# Tuning a helical minibinder against a bacterial Tudor domain protein

The target is a bacterial hypervirulence associated TUDOR domain-containing protein, and the starting design is an 86-residue helical minibinder. Every structure and every effect on binding described here comes from computation, not from an experiment.

Target sequence: MTQQFKPGDRVEWHSSGGTSQGEVEEVITKPTEFKNHHFEASEQEPEYRVKSTKTGKEAIHKPEALKKNNRKD

Starting design: MSAMERFEMIMLRLYPKMSTDEFKQVNDMTNDIEEMYDEAKAKGKKPSKRQIKIMENLTMIELKKAGMSEKEIEEALRVVREMGNQ

Predicted complex (target, then binder):
Amino acid sequence: MTQQFKPGDRVEWHSSGGTSQGEVEEVITKPTEFKNHHFEASEQEPEYRVKSTKTGKEAIHKPEALKKNNRKD
Amino acid sequence: MSAMERFEMIMLRLYPKMSTDEFKQVNDMTNDIEEMYDEAKAKGKKPSKRQIKIMENLTMIELKKAGMSEKEIEEALRVVREMGNQ
Repeated sequence: MTQQFKPGDRVEWHSSGGTSQGEVEEVITKPTEFKNHHFEASEQEPEYRVKSTKTGKEAIHKPEALKKNNRKD
Repeated sequence: MSAMERFEMIMLRLYPKMSTDEFKQVNDMTNDIEEMYDEAKAKGKKPSKRQIKIMENLTMIELKKAGMSEKEIEEALRVVREMGNQ
């Protein structure tokens, strides 16, 4: 069962540079384009556009790569 | 145009050439590099020599994994090195 998120949820994700924190901006359930790259998301395999609180930069991640963060930072 | 902006422009040209998994890793790397760059600039500093080496290693590793050419990787590395000179 894949974890689900909604816009406004606070989340964390990991990269080589450490843990990033931010907010879900969009749930992606259909094919879409982001930063010149095409994604094949679906309702069965949704992806999430997230925005870093610190930098404002965005990424797209599967739900498995995200952890819910309920702290207000 | 800053070195960070040139780095991002290089990545935008490379992103369409990558698989989705490769794109996600390289996009996250680019955001991590920008965070390090922005933190130094906010303090009126340039990234340290150690930070530049971290950025270079990340760039080399992730772009090699994504199948980018040696020429493309070297172009990106040159821009990372310039971040330490600004």

The binder lays its second helix across the target's strands and loops. At one end, binder Thr20, Phe23 and Lys24 gather around target Phe39. In the middle, binder Asn27 and Asn31 hydrogen-bond to the backbone of target Glu58, and farther along, acidic side chains pair with target Lys54 and Lys57. Helix 1 lies beside target Lys35, Asn36 and His37, while helix 3 touches target Ser16.

All mutations are in the binder, and each candidate is built from the best design so far, initially the starting design.

## 1. Asn31Trp

Asn31, in helix 2, rests against target Lys57 and hydrogen-bonds to the backbone of Glu58. In silico, the Asn31Trp variant's affinity declines relative to the starting design.

No reliable binding arrangement emerges, so the new contacts are unknown. A bulky indole probably cannot reproduce the small amide's backbone bond.

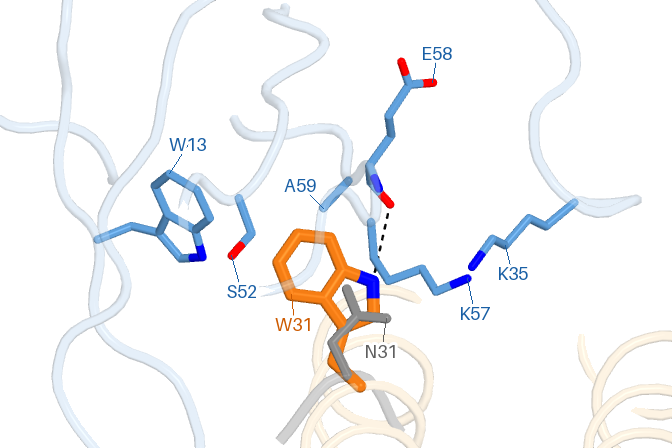
Asn31Trp near target Lys35, Lys57 and Glu58, with the old side chain gray, the new one orange and target residues blue. Throughout, dashed lines are the polar contacts of just the one model drawn; a bond that most other predictions lack is treated as absent in the text.

## 2. Asp28Tyr and Glu34Arg

In helix 2, Asp28 touches target Ser15 and hydrogen-bonds to His61, while Glu34 forms a salt bridge with target Lys57. Together, Asp28Tyr and Glu34Arg leave the binder's predicted hold far looser.

The complex is uncertain. Arginine may repel Lys57 and tyrosine may crowd a polar site, but their effects cannot be separated.

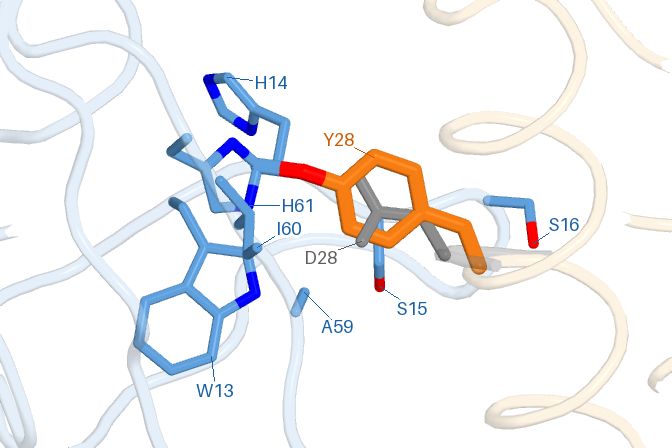
Asp28Tyr beside target Trp13, Ser15 and His61.

## 3. Asn31Thr

Threonine, small and polar, replaces the asparagine that reaches the backbone of target Glu58. Incorporating Asn31Thr is expected to reduce affinity.

This candidate cannot be placed with confidence. Polarity alone seems insufficient: threonine is shorter, and its branched side chain is less comfortable in a helix.

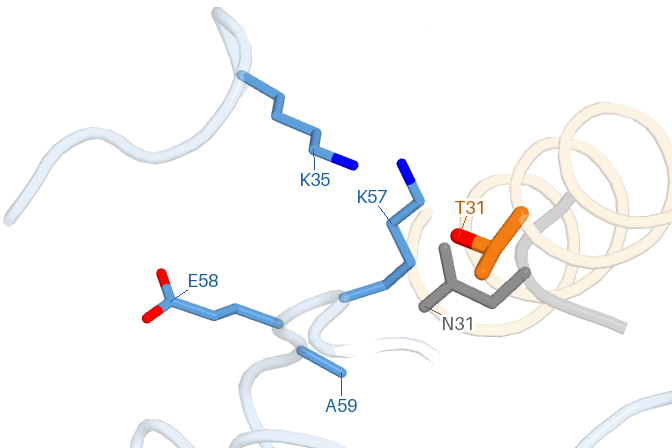
Asn31Thr with target Lys57 and Glu58.

## 4. Phe23Met and Leu58Gln

Phe23, in helix 2, nestles among target Phe34, Lys35, His37 and Phe39, and Leu58, in helix 3, touches target Ser16. The Phe23Met and Leu58Gln substitutions sharply reduce computed affinity.

There is no dependable geometry to inspect. Flexible methionine may be a poor substitute for a flat ring among aromatic neighbors, though Leu58Gln could also contribute.

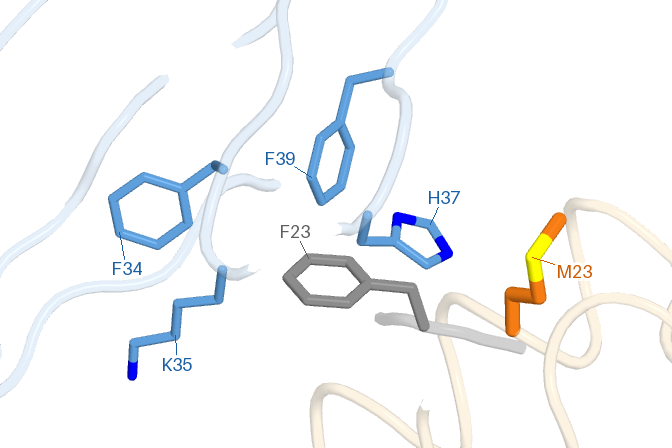
Phe23Met among target Phe34, Lys35, His37 and Phe39.

## 5. Phe23Gly

Phe23Gly removes the side chain that fills the target's aromatic patch. The variant's modelled affinity falls far below that of the starting design.

Although its placement is unresolved, this single mutation shows that position 23 matters in its own right. Glycine likely leaves a cavity and makes the helix floppier.

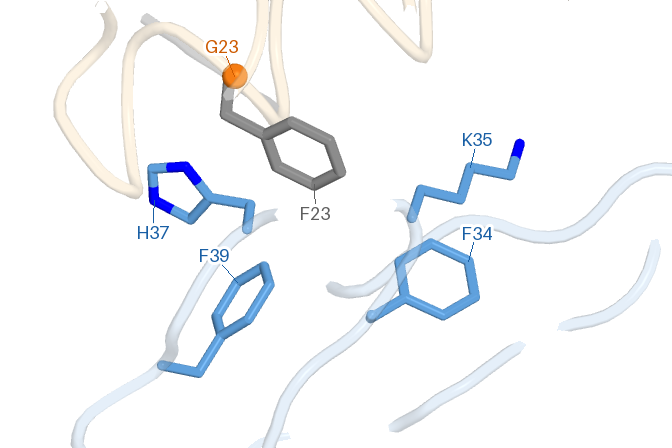
Phe23Gly laid onto the earlier design's pose, near target Phe34, His37 and Phe39.

## 6. Glu8Tyr and Asn31Tyr

Glu8, in helix 1, forms a salt bridge with target Lys57, the lysine that binder Asn31 leans on. Glu8Tyr and Asn31Tyr leave the predicted grip much weaker.

Where the tyrosines settle is unclear. The pair removes a complementary charge and a backbone-binding amide, and either loss could hurt.

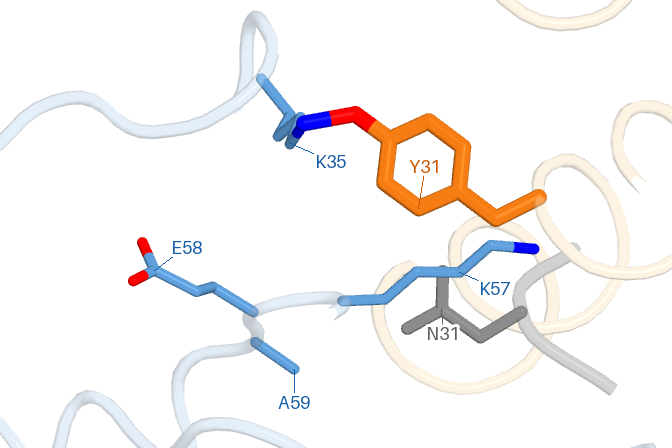
Asn31Tyr beside target Lys35, Lys57 and Glu58.

## 7. Asp32Pro and Glu34Phe

Asp32 hydrogen-bonds to target Ser15 and the backbone of Gly17, while Glu34 pairs with target Lys57. Incorporating Asp32Pro and Glu34Phe is predicted to reduce affinity greatly.

No trustworthy complex results. Neither replacement can make the original side chain's polar interactions, and proline in the middle of helix 2 may distort it.

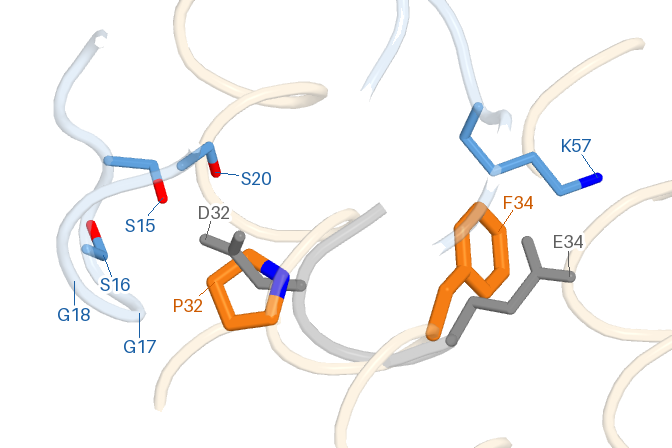
Asp32Pro and Glu34Phe laid onto the earlier design's pose, with target Ser15, Gly17 and Lys57.

## 8. Thr20Ser and Phe23Thr

Thr20 hydrogen-bonds to target His37 and touches Phe39, both of which also contact binder Phe23. The Thr20Ser and Phe23Thr substitutions strongly reduce modelled affinity.

The new contacts cannot be assigned. Given the glycine result, losing the ring is the likely cause, although this pair does not isolate it.

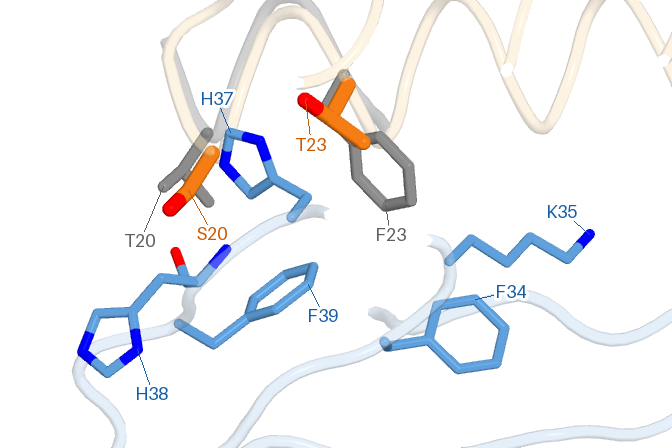
Thr20Ser and Phe23Thr laid onto the earlier design's pose, near target Phe34, His37 and Phe39.

## 9. Lys24Asn and Asn31Glu

Lys24 lies against target Phe39 and forms a salt bridge with Glu47, while Asn31 bonds to the target's Glu58 backbone. With Lys24Asn and Asn31Glu, computed affinity declines.

The binding mode is in doubt. Asparagine lacks lysine's reach and charge, and glutamate cannot donate a hydrogen bond as an amide does, so both may cost something.

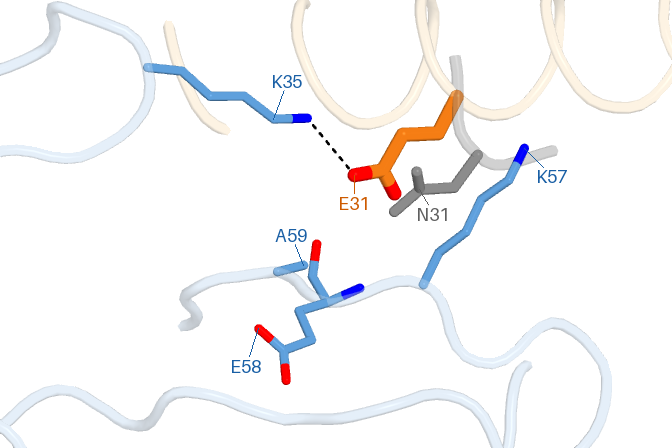
Asn31Glu near target Lys57, Glu58 and Ala59.

## 10. Lys24His and Asp28Tyr

Lys24 pairs with target Glu47, and Asp28, a helical turn away, bonds to target His61. Lys24His and Asp28Tyr leave the expected hold looser.

Neither ring can be located with certainty. Both mutations trade a charged group for a largely neutral aromatic one, plausibly disrupting those polar pairings.

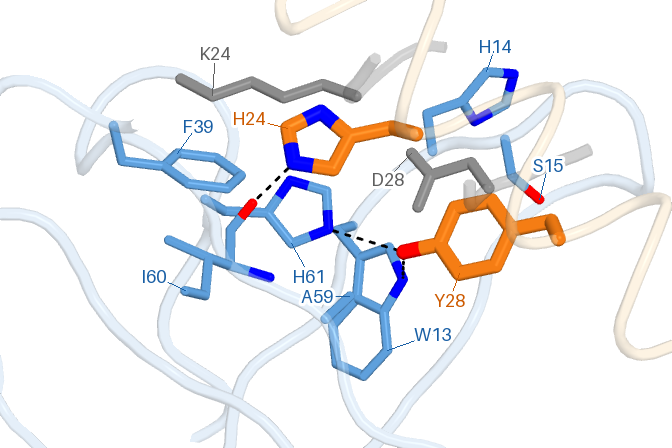
Lys24His and Asp28Tyr with target Ser15, Phe39 and His61.

## 11. Asn31Glu

Asn31Glu now appears alone, replacing the amide beside target Lys57 and Glu58. Incorporating it is predicted to reduce affinity, so the starting design still stands.

Again no clear arrangement emerges. Nearby target lysines apparently do not make an acid welcome. Tryptophan, threonine and glutamate all fall short, suggesting that this site depends on asparagine's particular length and hydrogen-bonding pattern.

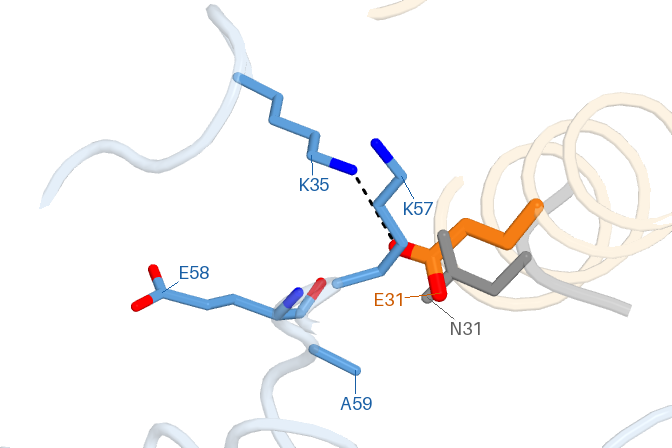
Asn31Glu alongside target Lys35, Lys57 and Glu58.

## 12. Thr20Ser and Asp38Glu

Thr20 contacts target His37 and Phe39, whereas Asp38, farther along helix 2, has no steady partner. The Thr20Ser and Asp38Glu substitutions enhance predicted affinity, and both are carried forward.

Ser20 keeps threonine's contacts and adds a hydrogen bond from its backbone to His37. Glu38 makes no lasting contact. Dropping a methyl group may let the helix settle closer, but neither mutation can take sole credit.

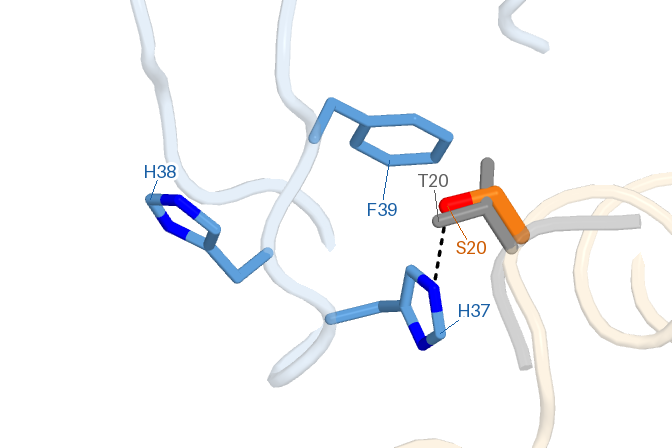
Thr20Ser beside target His37, His38 and Phe39.

## 13. Ser20Asp and Lys24Arg

Ser20 bonds to target His37, and Lys24 now touches target Ile60 as well as Phe39 and Glu47. In silico, affinity with Ser20Asp and Lys24Arg is on par with the best design so far, and the pair is not kept.

Asp20 retains a hydrogen bond to His37, but loses the backbone one and sits near negative Glu47. Arg24 keeps Phe39 and Glu47 and reaches target His61 and the positive Lys62. Elsewhere, packing against target Ser16 and Gly17 disappears. Gains and losses may cancel.

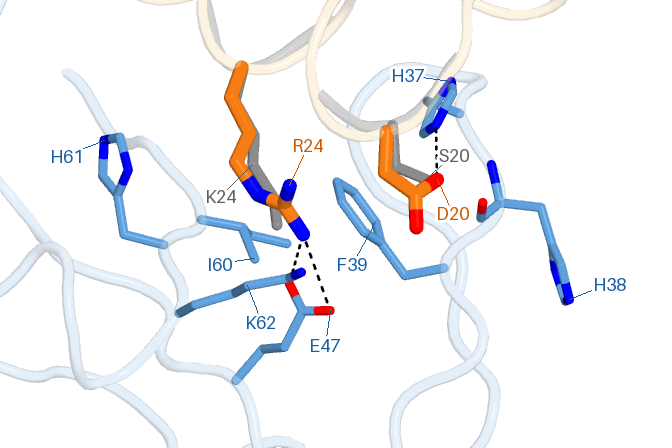
Ser20Asp and Lys24Arg with target His37, Phe39, Glu47 and Lys62.

## 14. Leu12Phe

Leu12, in helix 1, touches target Lys35 and uses its backbone to hydrogen-bond to Asn36. The Leu12Phe substitution is about neutral for computed affinity, so leucine stays.

Phenylalanine preserves both interactions and also leans on Asn36. The backbone bond needs no particular side chain, and either hydrophobic residue seems adequate against Lys35.

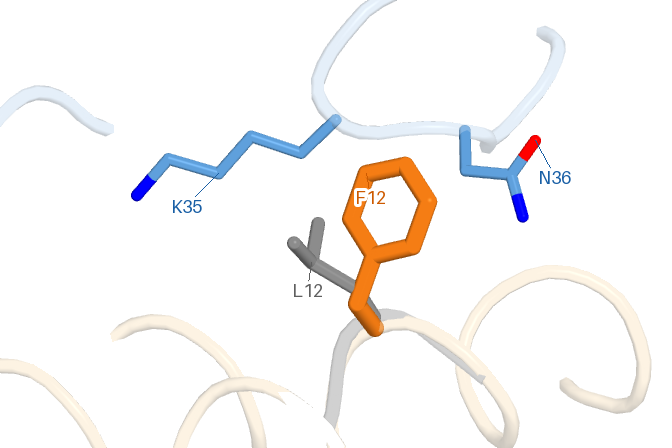
Leu12Phe next to target Lys35 and Asn36.

## 15. Lys24Arg and Ile61Lys

Lys24 contacts target Phe39, Glu47 and Ile60, while binder Ile61, in helix 3, has no steady target contact. Incorporating Lys24Arg and Ile61Lys is expected to boost affinity, and both are kept.

Arg24 retains lysine's partners and extends to target His61 and Lys62. Binder Asp21 gains a salt bridge to Lys62, perhaps offsetting the neighboring positive charges. Binder Lys61 stays unengaged, Ser20 loses its backbone bond, and Asp32 no longer packs against target Gly17. Arginine's broader contact is a plausible explanation, though Lys61 may help indirectly.

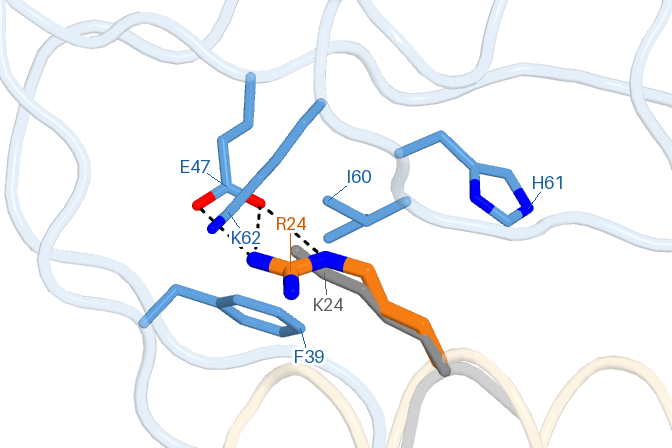
Lys24Arg among target Phe39, Glu47, Ile60, His61 and Lys62.

## 16. Gln25Pro

Gln25 lies in helix 2 and makes no persistent contact with the target. The Gln25Pro variant's modelled affinity improves, making it the best design so far.

Proline has no steady partner either. Elsewhere, binder Asn31 gains a hydrogen bond to target Lys35, and binder Glu38 gains a salt bridge with target Lys57. Proline might adjust the helix's shape, but its own contacts do not explain the gain.

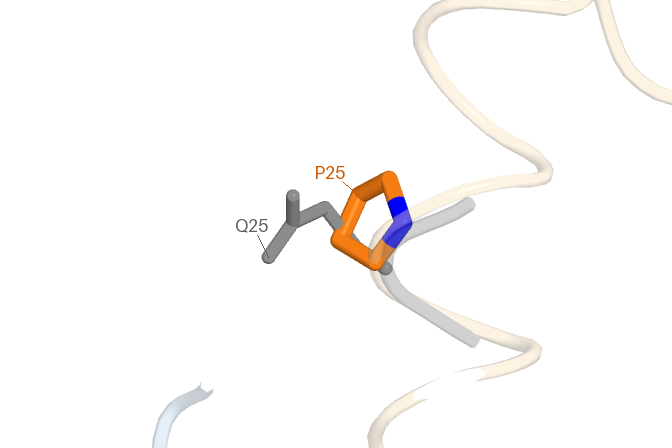
Gln25Pro, with no target residue close enough to be drawn.

## 17. Arg24Lys

Arg24 lies against target Phe39, His61 and Lys62 and pairs with Glu47. Reverting it with Arg24Lys leaves the predicted hold far looser, so arginine remains.

Lysine keeps the salt bridge and Phe39, but touches Ile60 in place of His61 and Lys62. In this background, positive charge seems insufficient without arginine's reach and broad, flat tip.

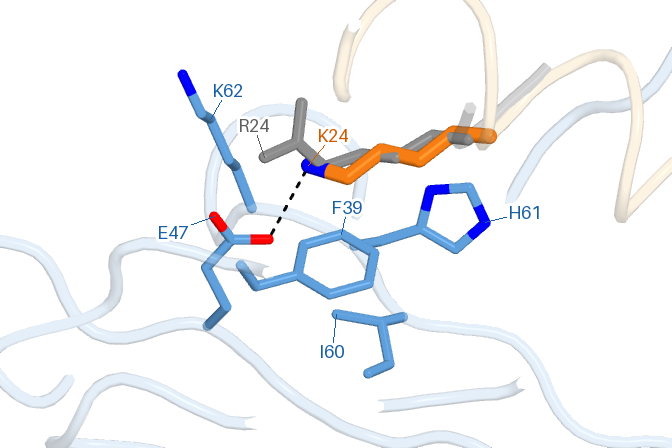
Arg24Lys with target Phe39, Glu47, Ile60, His61 and Lys62.

## 18. Tyr15Leu and Glu35Asp

Tyr15, in helix 1, rests on target Lys35 and bonds through its backbone to His37. Glu35, in helix 2, touches target Thr55 and forms a salt bridge with Lys54. Incorporating Tyr15Leu and Glu35Asp is predicted to cut affinity sharply, and neither is kept.

Leu15 only grazes His37, and binder Leu12 loses its contacts with target Lys35 and Asn36. The shorter Asp35 keeps Thr55 but switches its salt bridge to Lys57, while binder Asp32 regains packing against target Gly17. Helix 1 appears to lose its footing, although either mutation could contribute to the drop.

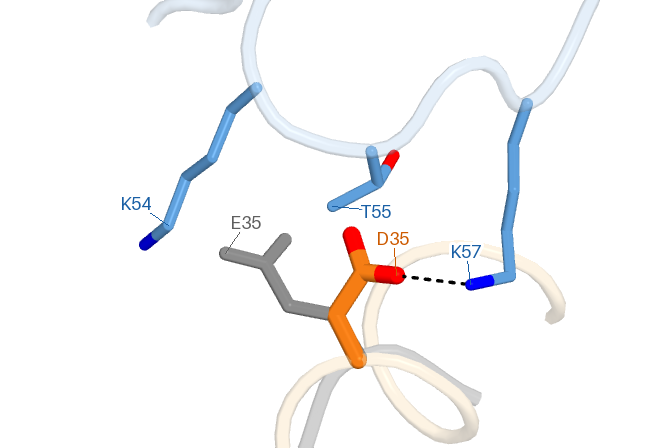
Glu35Asp near target Lys54, Thr55 and Lys57.

## What this target wants from a binder

The best design overall is candidate 16, which carries Thr20Ser, Lys24Arg, Gln25Pro, Asp38Glu and Ile61Lys. Its interface is modelled with confidence, and its predicted binding is far better than the starting design's.

Final design: MSAMERFEMIMLRLYPKMSSDEFRPVNDMTNDIEEMYEEAKAKGKKPSKRQIKIMENLTMKELKKAGMSEKEIEEALRVVREMGNQ

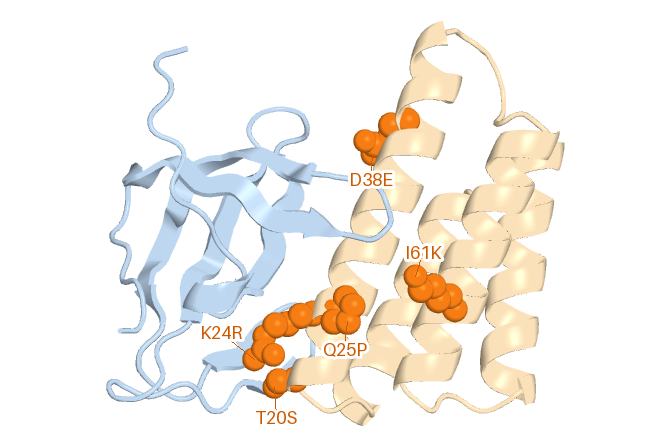
The final complex, with the target pale blue, the binder pale orange and side chains that differ from the start as orange spheres.

The predictions favor a helix anchored by Phe23, whose ring sits among target Phe34, His37 and Phe39. They also favor Arg24, which combines a salt bridge to target Glu47 with broad packing, and Asn31, whose compact amide meets the target's backbone. Single mutations support each of these, as well as Pro25, whose benefit seems indirect.

Around that core, the evidence comes mostly from paired mutations and modelled contacts. The favored binder has a small hydroxyl at position 20 for target His37, an amide at 27, and aspartates at 28 and 32 around target Ser15. Glutamates at 34, 35, 38 and 39 face target Lys54 and Lys57. On helix 1, Tyr15 is worth preserving, while position 12 accepts leucine or phenylalanine.

The predictions disfavor removing the ring at 23, shortening Arg24 or replacing Asn31. Candidates that swap the interface's polar side chains for bulky aromatics also fare poorly, so rings are best kept for sites where the target offers a surface to pack against.